User: My target is a type 12 methyltransferase from Pseudomonadota, and my starting design is a 72-residue minibinder.

Target: MLEPASSWIVKFAPLIKSQGLVLDLACGSGRHAKWLAQQGYQVHALDRDPTVTSSMQGIDGIRITTIDLETAEPPTFEYSYDGIIVSRYLHRPLLSTLASLLKPGGILIYETFMQGNERFGKPSNPDFLLMPDELLNIYSPLLKVLAFEQGEVLEPRPAMLQRICAQKVA

Starting design: MYRTLRLSAEVAARLRAEARRQFAERPEDRLVEVDLEGYTFALARQPGDPELKIQAFEGDRAIYVPNILRLD

This is the structural model for those sequences.
């Protein structure tokens, strides 16, 4: 495994209902999906690139769906989730949809790059960078915010990150 | 890459005591943090379950803790 699961996701994942169904959105090679499955979660891993998800094939507790989330028509999701994980991915038209996919009591854990990351390199395109407080502003009317941080981090590598953990109430 | 940290009985007892105290002070919280022995521990509870879910960190690096702690 070349990169471990994010400390933000590892920290808050235990709030997700034990053995629950967890969406790993834009999962890549599955650093979070694999970790979550090891913790006993049932993981639905979504990514548009089957060549990067191939390492997860056959792992108990992981179901892979190949899907392009950025089409002109909104994607249709078949399930509601006990947890939703998003890491290093931003597609703004999808943000409110993620809240609607949570079961009551479900947990959203989201971490991605924000304004100021261009100082450290890529991504530097504003389309891939959150504005200050953006996740807080979109999710606080929809979910109970349990934790929120933004700013410079040094590990695993220097970046400007915004990160949130939020719960869908009843 | 996951390292394992096995807690001594003394450290486990201190961690449990601190978690109990913090949850008593903030009954609506579902997760508390305790800095102890150079680690940060995140201790989460589920409604109706006295078992604490433990995650330890050394800086940003997550560490597996095999010990079981309970609030009751």
């Amino acid at each position: 495994m070349l990169e471990p699961a994010s400390s933000w996701i590892v920290k808050f994942a235990p709030l997700i209902k034990s053995q629950g169904l967890v969406l790993d959105l834009a999962c890549g090679s599955g650093r979070h999906a694999k970790w979550l499955a090891q913790q006993g979660y049932q993981v639905h891993a979504l990514d548009r690139d089957p060549t990067v998800t191939s390492s997860m094939q056959g792992i108990d507790g992981i179901r892979i769906t190949t899907i392009d989330l950025e089409t002109a028509e909104p994607p249709t999701f078949e399930y509601s989730y006990d947890g939703i994980i998003v890491s290093r991915y931003l597609h703004r038209p999808l943000l409110s949809t993620l809240a609607s996919l949570l079961k009551p009591g479900g947990i959203l854990i989201y971490e991605t790059f924000m304004q100021g990351n261009e100082r450290f390199g890529k991504p530097s395109n504003p389309d891939f960078l959150l504005m200050p407080d953006e996740l807080l502003n979109i999710y606080s009317p929809l979910l109970k915010v349990l934790a929120f941080e933004q700013g410079e981090v040094l590990e695993p590598r220097p970046a400007m990150l915004q990160r949130i953990c939020a719960q869908k109430v009843a | 890459m996951y390292r394992t940290l096995r807690l001594s009985a003394e450290v486990a007892a201190r961690l449990r005591a601190e978690a109990r105290r913090q949850f008593a002070e903030r009954p609506e919280d579902r997760l508390v943090e305790v800095d102890l022995e150079g680690y940060t521990f995140a201790l989460a509870r589920q409604p109706g379950d006295p078992e604490l879910k433990i995650q330890a960190f050394e800086g940003d690096r997550a560490i597996y803790v095999p010990n079981i702690l309970r609030l009751d």

How does the binder sit?

Reply: Every structure and outcome here is a model's prediction, plausible but untested by experiment. The binder lays three strands across a helical stretch near the target's N-terminus. Binder Leu31, Ala44, Lys53, Gln55 and Phe57 cover target Ser7, Val10, Lys11, Phe12 and Pro14. Around them, binder Tyr2 meets target Trp35, binder Glu33 pairs with target Lys11, and binder Arg30 and Gln46 hydrogen-bond to the target's backbone.

User: Take glutamine in place of Lys53, which rests on target Pro14, and histidine in place of Phe57, which covers target Ser7, Val10 and Lys11. Does that help or hurt?

Reply: It is predicted to hurt badly, and no reliable pose emerges. Histidine may cover that patch less well than phenylalanine, though either substitution could be responsible.

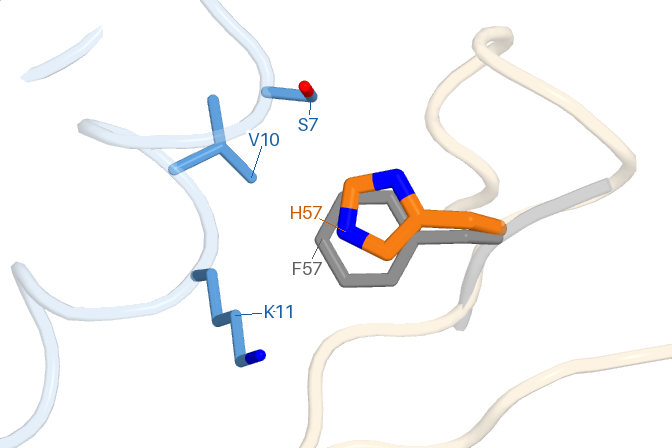
Histidine (orange) in place of Phe57 (gray), overlaid on the earlier pose beside target Ser7, Val10 and Lys11 (blue). The close-ups each come from a single predicted structure, whose polar contacts are dashed; some don't hold up in repeat predictions, and the text doesn't count them.

User: Consider phenylalanine in place of Tyr2, aspartate in place of Glu33 and isoleucine in place of Phe57. The originals touch target Trp35, Lys11 and the Val10 patch, respectively. Would this variant bind more weakly than the start, or more strongly?

Reply: Much more weakly, the model suggests, and it cannot place the binder with confidence. Each substitution keeps the general chemistry, so reach, shape or the tyrosine hydroxyl may matter.

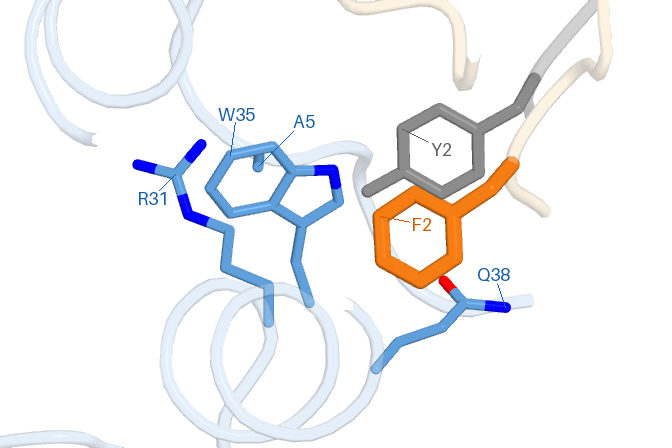
Phenylalanine in place of Tyr2, with target Ala5, Arg31, Trp35 and Gln38.

User: Which way does affinity move with threonine in place of Tyr2 and tryptophan in place of Glu33, the partners of target Trp35 and Lys11?

Reply: Sharply downward in the prediction, with the pose unresolved. Losing an aromatic contact and a salt bridge together is a plausible cause.

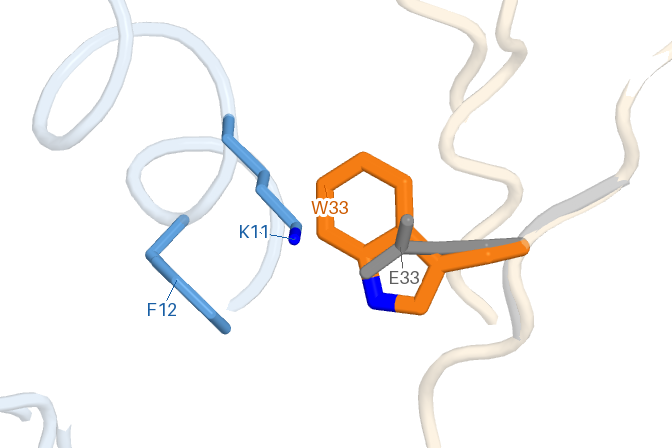
Tryptophan in place of Glu33, overlaid on the earlier pose near target Lys11 and Phe12.

User: Binder Arg30 lies against target Leu15 and bonds to its backbone, while binder Tyr64 has no lasting contact. Do glutamine in place of Arg30 and aspartate in place of Tyr64 help or hurt?

Reply: They are predicted to help, so this variant becomes the incumbent, the design to build on. Binder Gln30 only grazes target Leu15 and Gln167, and binder Asp64 holds no steady contact, so the contacts leave the gain unexplained.

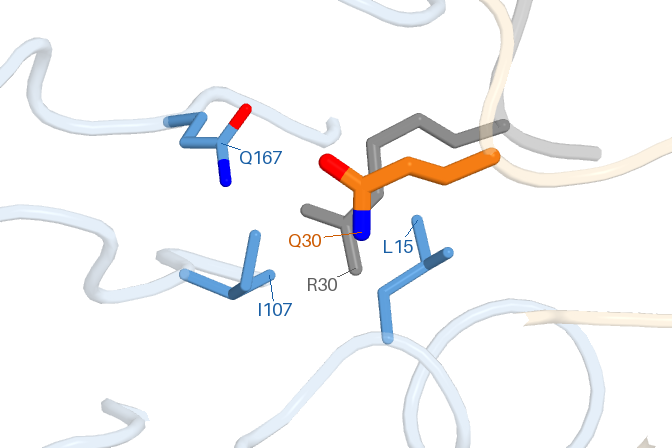
Glutamine in place of Arg30, with target Leu15, Ile107 and Gln167.

User: Now serine in place of Ala42, valine in place of Gln46 and arginine in place of Phe57. The alanine skims target Lys11, the glutamine bonds to the backbone of target Pro14, Leu15 and Ile16, and the phenylalanine covers the Val10 patch. Weaker than the incumbent, or stronger?

Reply: Far weaker is the expectation, with no dependable pose. Valine's side chain cannot make those hydrogen bonds, and arginine brings positive charge near target Lys11; either could contribute.

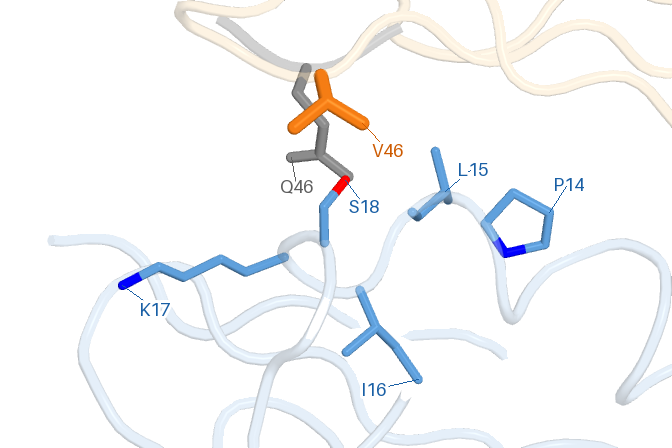
Valine in place of Gln46, overlaid on the earlier pose along target Pro14 through Ser18.

User: Where does affinity go with aspartate in place of Glu33, threonine in place of Ala44 and isoleucine in place of Ala62? In that order, the originals pair with target Lys11, rest on Pro14 and brush Val10.

Reply: Predicted affinity stays about level, and the incumbent stands. The aspartate keeps the salt bridge, the threonine touches target Pro14 and Leu15, and the isoleucine reaches target Ser7 and Val10. These positions seem to tolerate modest changes, although the added contacts bring no net benefit.

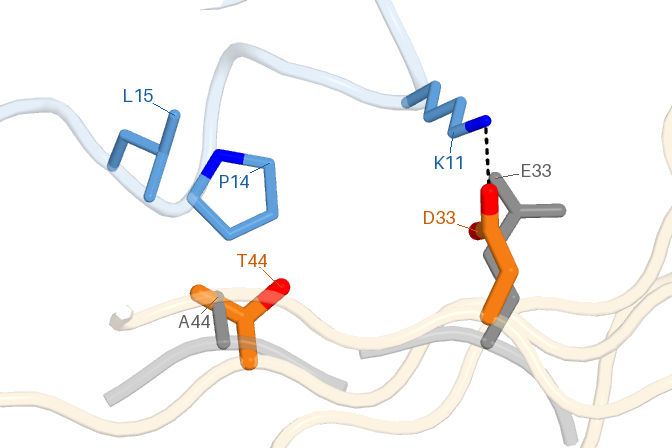
Threonine in place of Ala44 and aspartate in place of Glu33, with target Lys11, Pro14 and Leu15.

User: Binder Leu31 sits against target Lys11, Phe12 and Leu15, and binder Ala42 just reaches that lysine. Do phenylalanine in place of Leu31 and aspartate in place of Ala42 help or hurt?

Reply: They hurt greatly in the model. The binder adopts a different pose, with both new residues against target Arg157 and the aspartate forming a salt bridge to it. Perhaps the original site cannot accommodate the added bulk or charge.

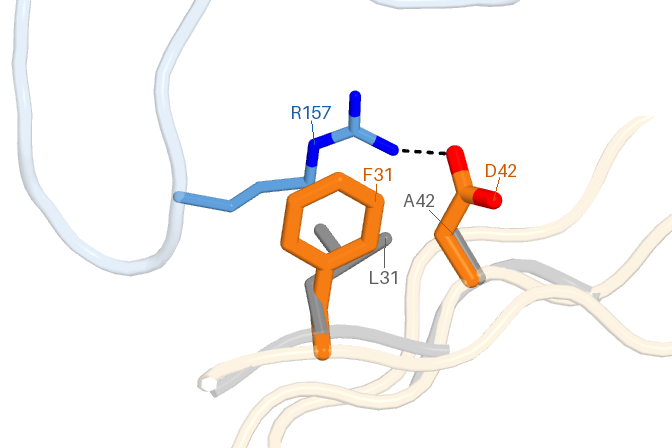
Phenylalanine in place of Leu31 and aspartate in place of Ala42 near target Arg157, with the old binder overlaid on the new pose.

User: Try alanine in place of Tyr2, phenylalanine in place of Gln46 and tryptophan in place of Lys53. In the incumbent, the tyrosine contacts target Pro4, Ala5 and Trp35, the glutamine bonds to target backbone, and the lysine meets target Pro14 and Ser18. Weaker or stronger?

Reply: Much weaker, by prediction, and the binder finds no convincing placement. All three old residues make hydrogen bonds, and two large rings may also crowd the area around target Pro14.

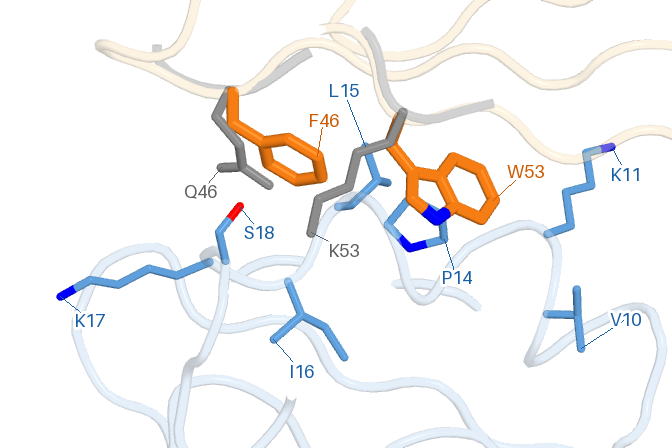
Phenylalanine in place of Gln46 and tryptophan in place of Lys53, overlaid on the earlier pose near target Pro14 through Ser18.

User: Which direction does affinity take with histidine in place of Gln46, leucine in place of Phe57 and proline in place of Ala62? These alter the bonds to target Pro14, Leu15 and Ile16, the cover over target Ser7, Val10 and Lys11, and a glancing contact with that valine.

Reply: Strongly upward, as computed, making this the incumbent. The histidine keeps the backbone bond to target Pro14 and leans on Leu15. The leucine covers target Ser7 and Val10, and the proline also settles on that valine. Binder Ala42, Ala44 and Gln55 gain contacts too, suggesting a closer fit of the sheet, though no single substitution can claim the credit.

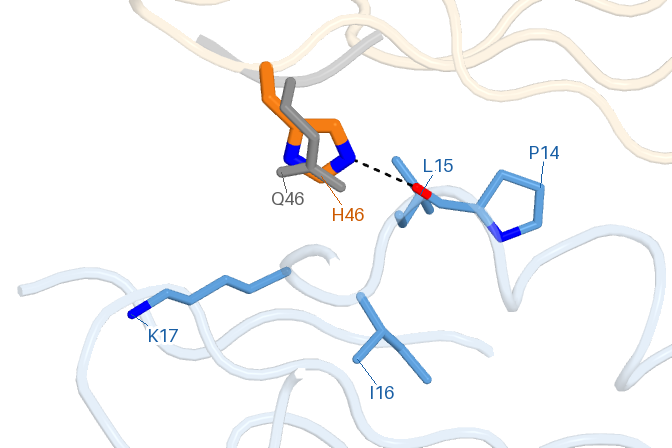
Histidine in place of Gln46, with target Pro14, Leu15, Ile16 and Lys17.

User: Binder Ala44 now touches target Pro14 and Leu15, while binder Gln55 touches target Val10, Pro14 and Trp35 and bonds to Gln39. Do arginine in place of Ala44 and methionine in place of Gln55 help or hurt?

Reply: The pair is expected to hurt severely, leaving no trustworthy pose. A long, charged arginine probably fits poorly in alanine's nonpolar spot, but this variant cannot separate the two effects.

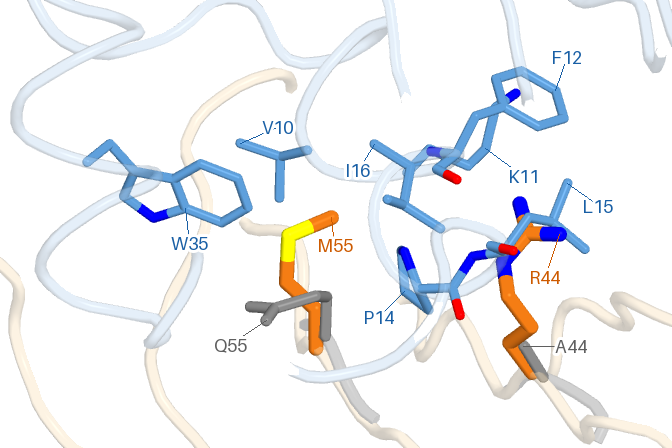
Methionine in place of Gln55 and arginine in place of Ala44, overlaid on the earlier pose near target Val10, Pro14, Leu15 and Trp35.

User: Consider arginine in place of Gln30, glutamine in place of His46 and valine in place of Ile54. Currently Gln30 bonds to target Gln167, His46 engages target Pro14 and Leu15, and Ile54 has no consistent contact. Weaker or stronger?

Reply: Far weaker, according to the model. The restored arginine hardly reaches target Leu15, the restored glutamine bonds to the backbone of target Pro14 and Leu15, and the valine makes no steady contact. Losing the bonds to target Gln167 and, from binder Gln55, to target Gln39 may contribute.

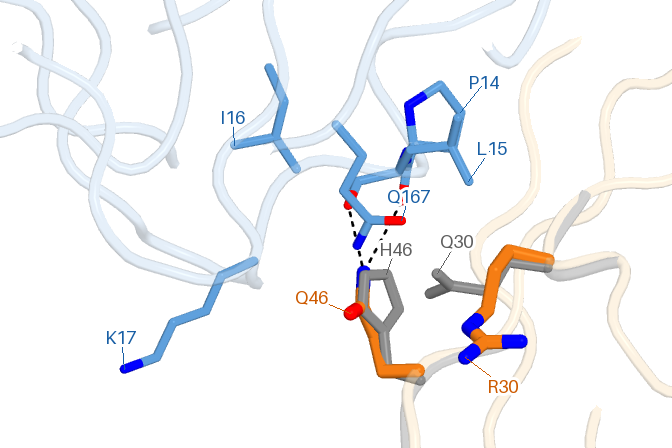
Glutamine in place of His46 and arginine in place of Gln30, with target Pro14, Leu15 and Gln167.

User: How does affinity move with methionine in place of Leu31, asparagine in place of Ala42 and tryptophan in place of Ala56? The leucine lies on target Phe12 and Leu15, the first alanine meets target Lys11, and the second grazes target Val10.

Reply: Modelled affinity falls steeply, and the pose shifts. The methionine touches target Phe12, Pro14 and Leu15, but the asparagine only skims Lys11 and the tryptophan finds no steady partner. Binder Tyr2 loses target Pro4 and Ala5, and binder Gln30 loses its bond. New contacts with target Lys144 and Leu146 apparently fail to compensate.

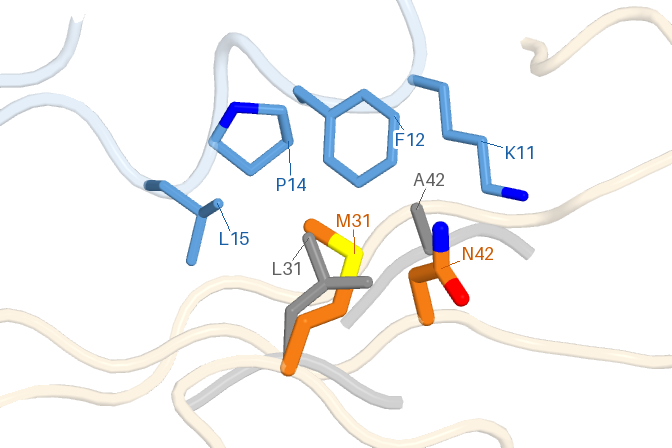
Methionine in place of Leu31 and asparagine in place of Ala42, with target Lys11, Phe12, Pro14 and Leu15.

User: Take proline in place of Ala44, valine in place of Ala56 and alanine in place of Leu57. The first position contacts target Pro14 and Leu15, the second brushes Val10, and the third covers Ser7 and Val10. Help or hurt?

Reply: Hurt, and heavily, the prediction says; the placement becomes uncertain. Proline may distort the binder's strand, and alanine probably leaves target Val10 less covered.

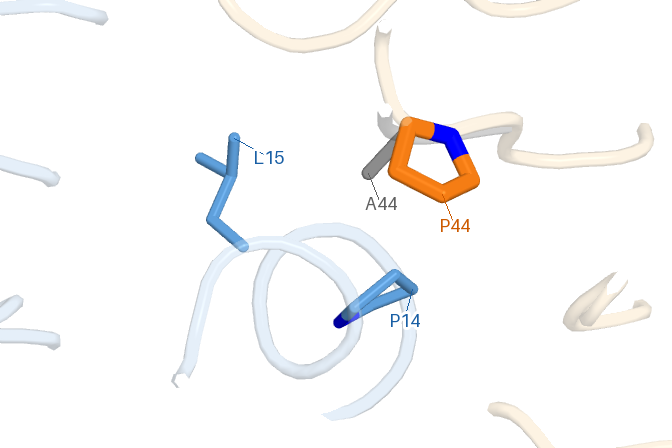
Proline in place of Ala44, overlaid on the earlier pose beside target Pro14 and Leu15.

User: What about methionine in place of Gln55 alone? The glutamine touches target Val10, Pro14 and Trp35 and hydrogen-bonds to Gln39. Weaker than the incumbent, or stronger?

Reply: Stronger, as modelled, and it becomes the incumbent. Methionine gives up the hydrogen bond but nestles among target Val10, Pro14, Trp35, Gln39 and Tyr41. A flexible, nonpolar side chain likely suits this largely hydrophobic patch. That also points to binder Arg44 as the trouble in the earlier pairing.

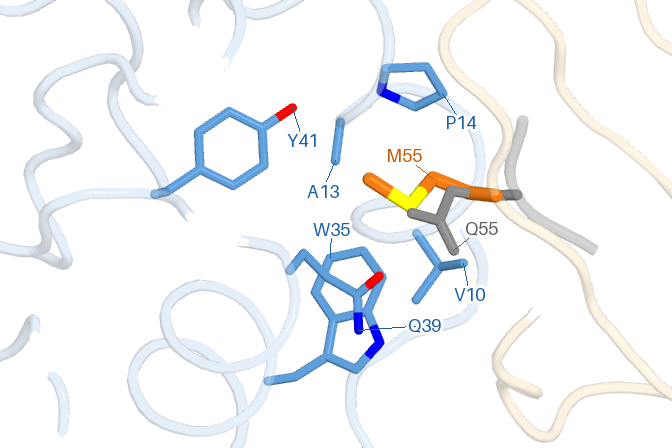
Methionine in place of Gln55, with target Val10, Ala13, Pro14, Trp35, Gln39 and Tyr41.

User: Which way does affinity go with isoleucine in place of Leu31, glycine in place of Ala42 and leucine in place of Ala56? Leu31 now covers target Phe12, Pro14 and Leu15, while the alanines meet target Lys11 and, faintly, Val10.

Reply: A long way down in the prediction, with no settled pose. Glycine may loosen the strand, and isoleucine's branching may fit poorly where leucine lies.

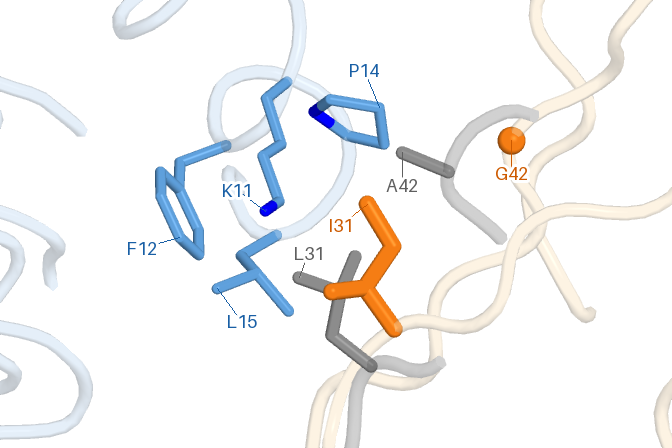
Isoleucine in place of Leu31 and glycine in place of Ala42, with target Lys11, Phe12, Pro14 and Leu15.

User: Binder Met1 scarcely contacts the target's own Met1, and binder Leu57 now covers target Ser7, Val10 and Lys11. Do phenylalanine in place of Met1 and arginine in place of Leu57 help or hurt?

Reply: They are computed to hurt a great deal. The phenylalanine merely brushes target Gln38, and the arginine retains only target Ser7. Uncovering target Val10 seems the likelier cost.

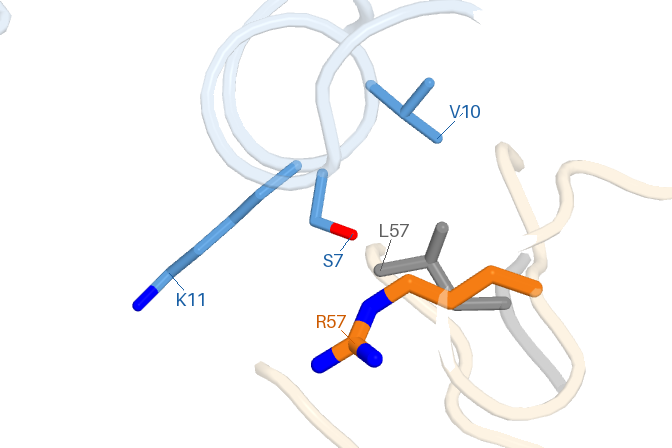
Arginine in place of Leu57, with target Ser7, Val10 and Lys11.

User: Suppose arginine in place of Leu57, over that same patch, comes with histidine in place of Tyr2, which lies on target Pro4 and Trp35 and bonds to the Ala5 backbone. Weaker or stronger?

Reply: Much weaker, the model indicates. The histidine keeps target Trp35 and bonds to Gln38 but loses Pro4 and Ala5. The arginine again holds only target Ser7, which adds to the suspicion against it, though it never appears alone.

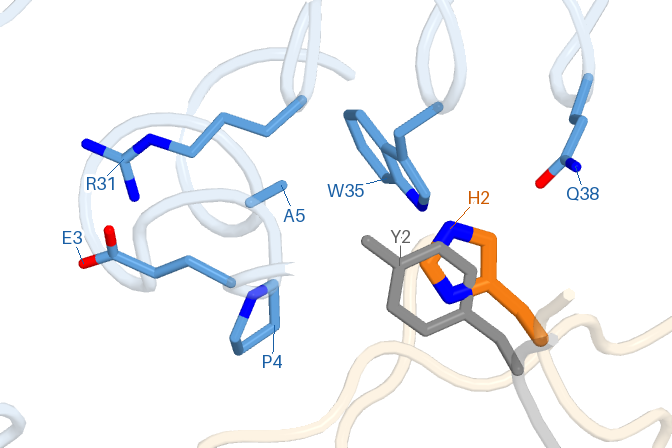
Histidine in place of Tyr2, with target Pro4, Ala5, Trp35 and Gln38.

User: Which design is best overall?

Reply: The one with glutamine in place of Arg30, histidine in place of Gln46, methionine in place of Gln55, leucine in place of Phe57, proline in place of Ala62 and aspartate in place of Tyr64. It is predicted to bind far better than the start, with a confidently modelled interface.

Final design: MYRTLRLSAEVAARLRAEARRQFAERPEDQLVEVDLEGYTFALARHPGDPELKIMALEGDRPIDVPNILRLD

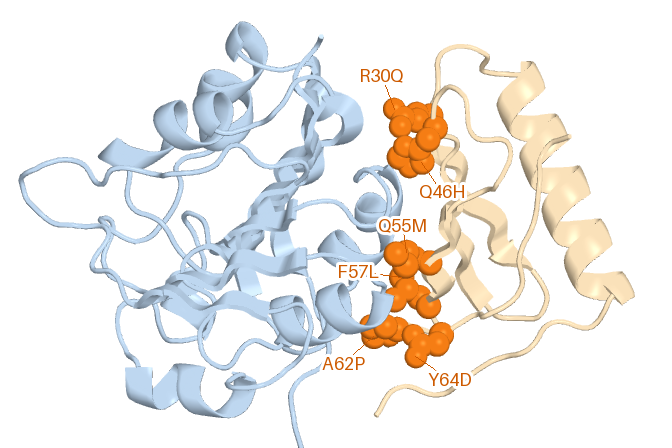
The final complex, with the target pale blue, the binder pale orange and side chains that differ from the start as orange spheres.

User: What does this target want from a binder?

Reply: The predictions favor nonpolar cover over target Val10, Pro14, Leu15 and Trp35. Binder Met55 has the clearest support, being the only substitution made alone. Alongside it, the favored binder has leucines at 31 and 57, proline at 62, and small residues at 42 and 44, where alanine serves and threonine appears tolerated at 44.

Around that core, the predictions favor hydrogen-bonding side chains. Binder Tyr2 and His46 combine ring contacts with bonds to the backbone of target Ala5 and Pro14, respectively. Binder Gln30 bonds to target Gln167, and in the final design binder Asp64 bonds to target Gln38 and Gln39.

They disfavor arginine at binder positions 44 and 57, proline at 44, nonpolar residues at 46, and replacing Tyr2, Leu31 or Ala42, even with similar residues. Those cautions come from combined substitutions, so each remains an inference.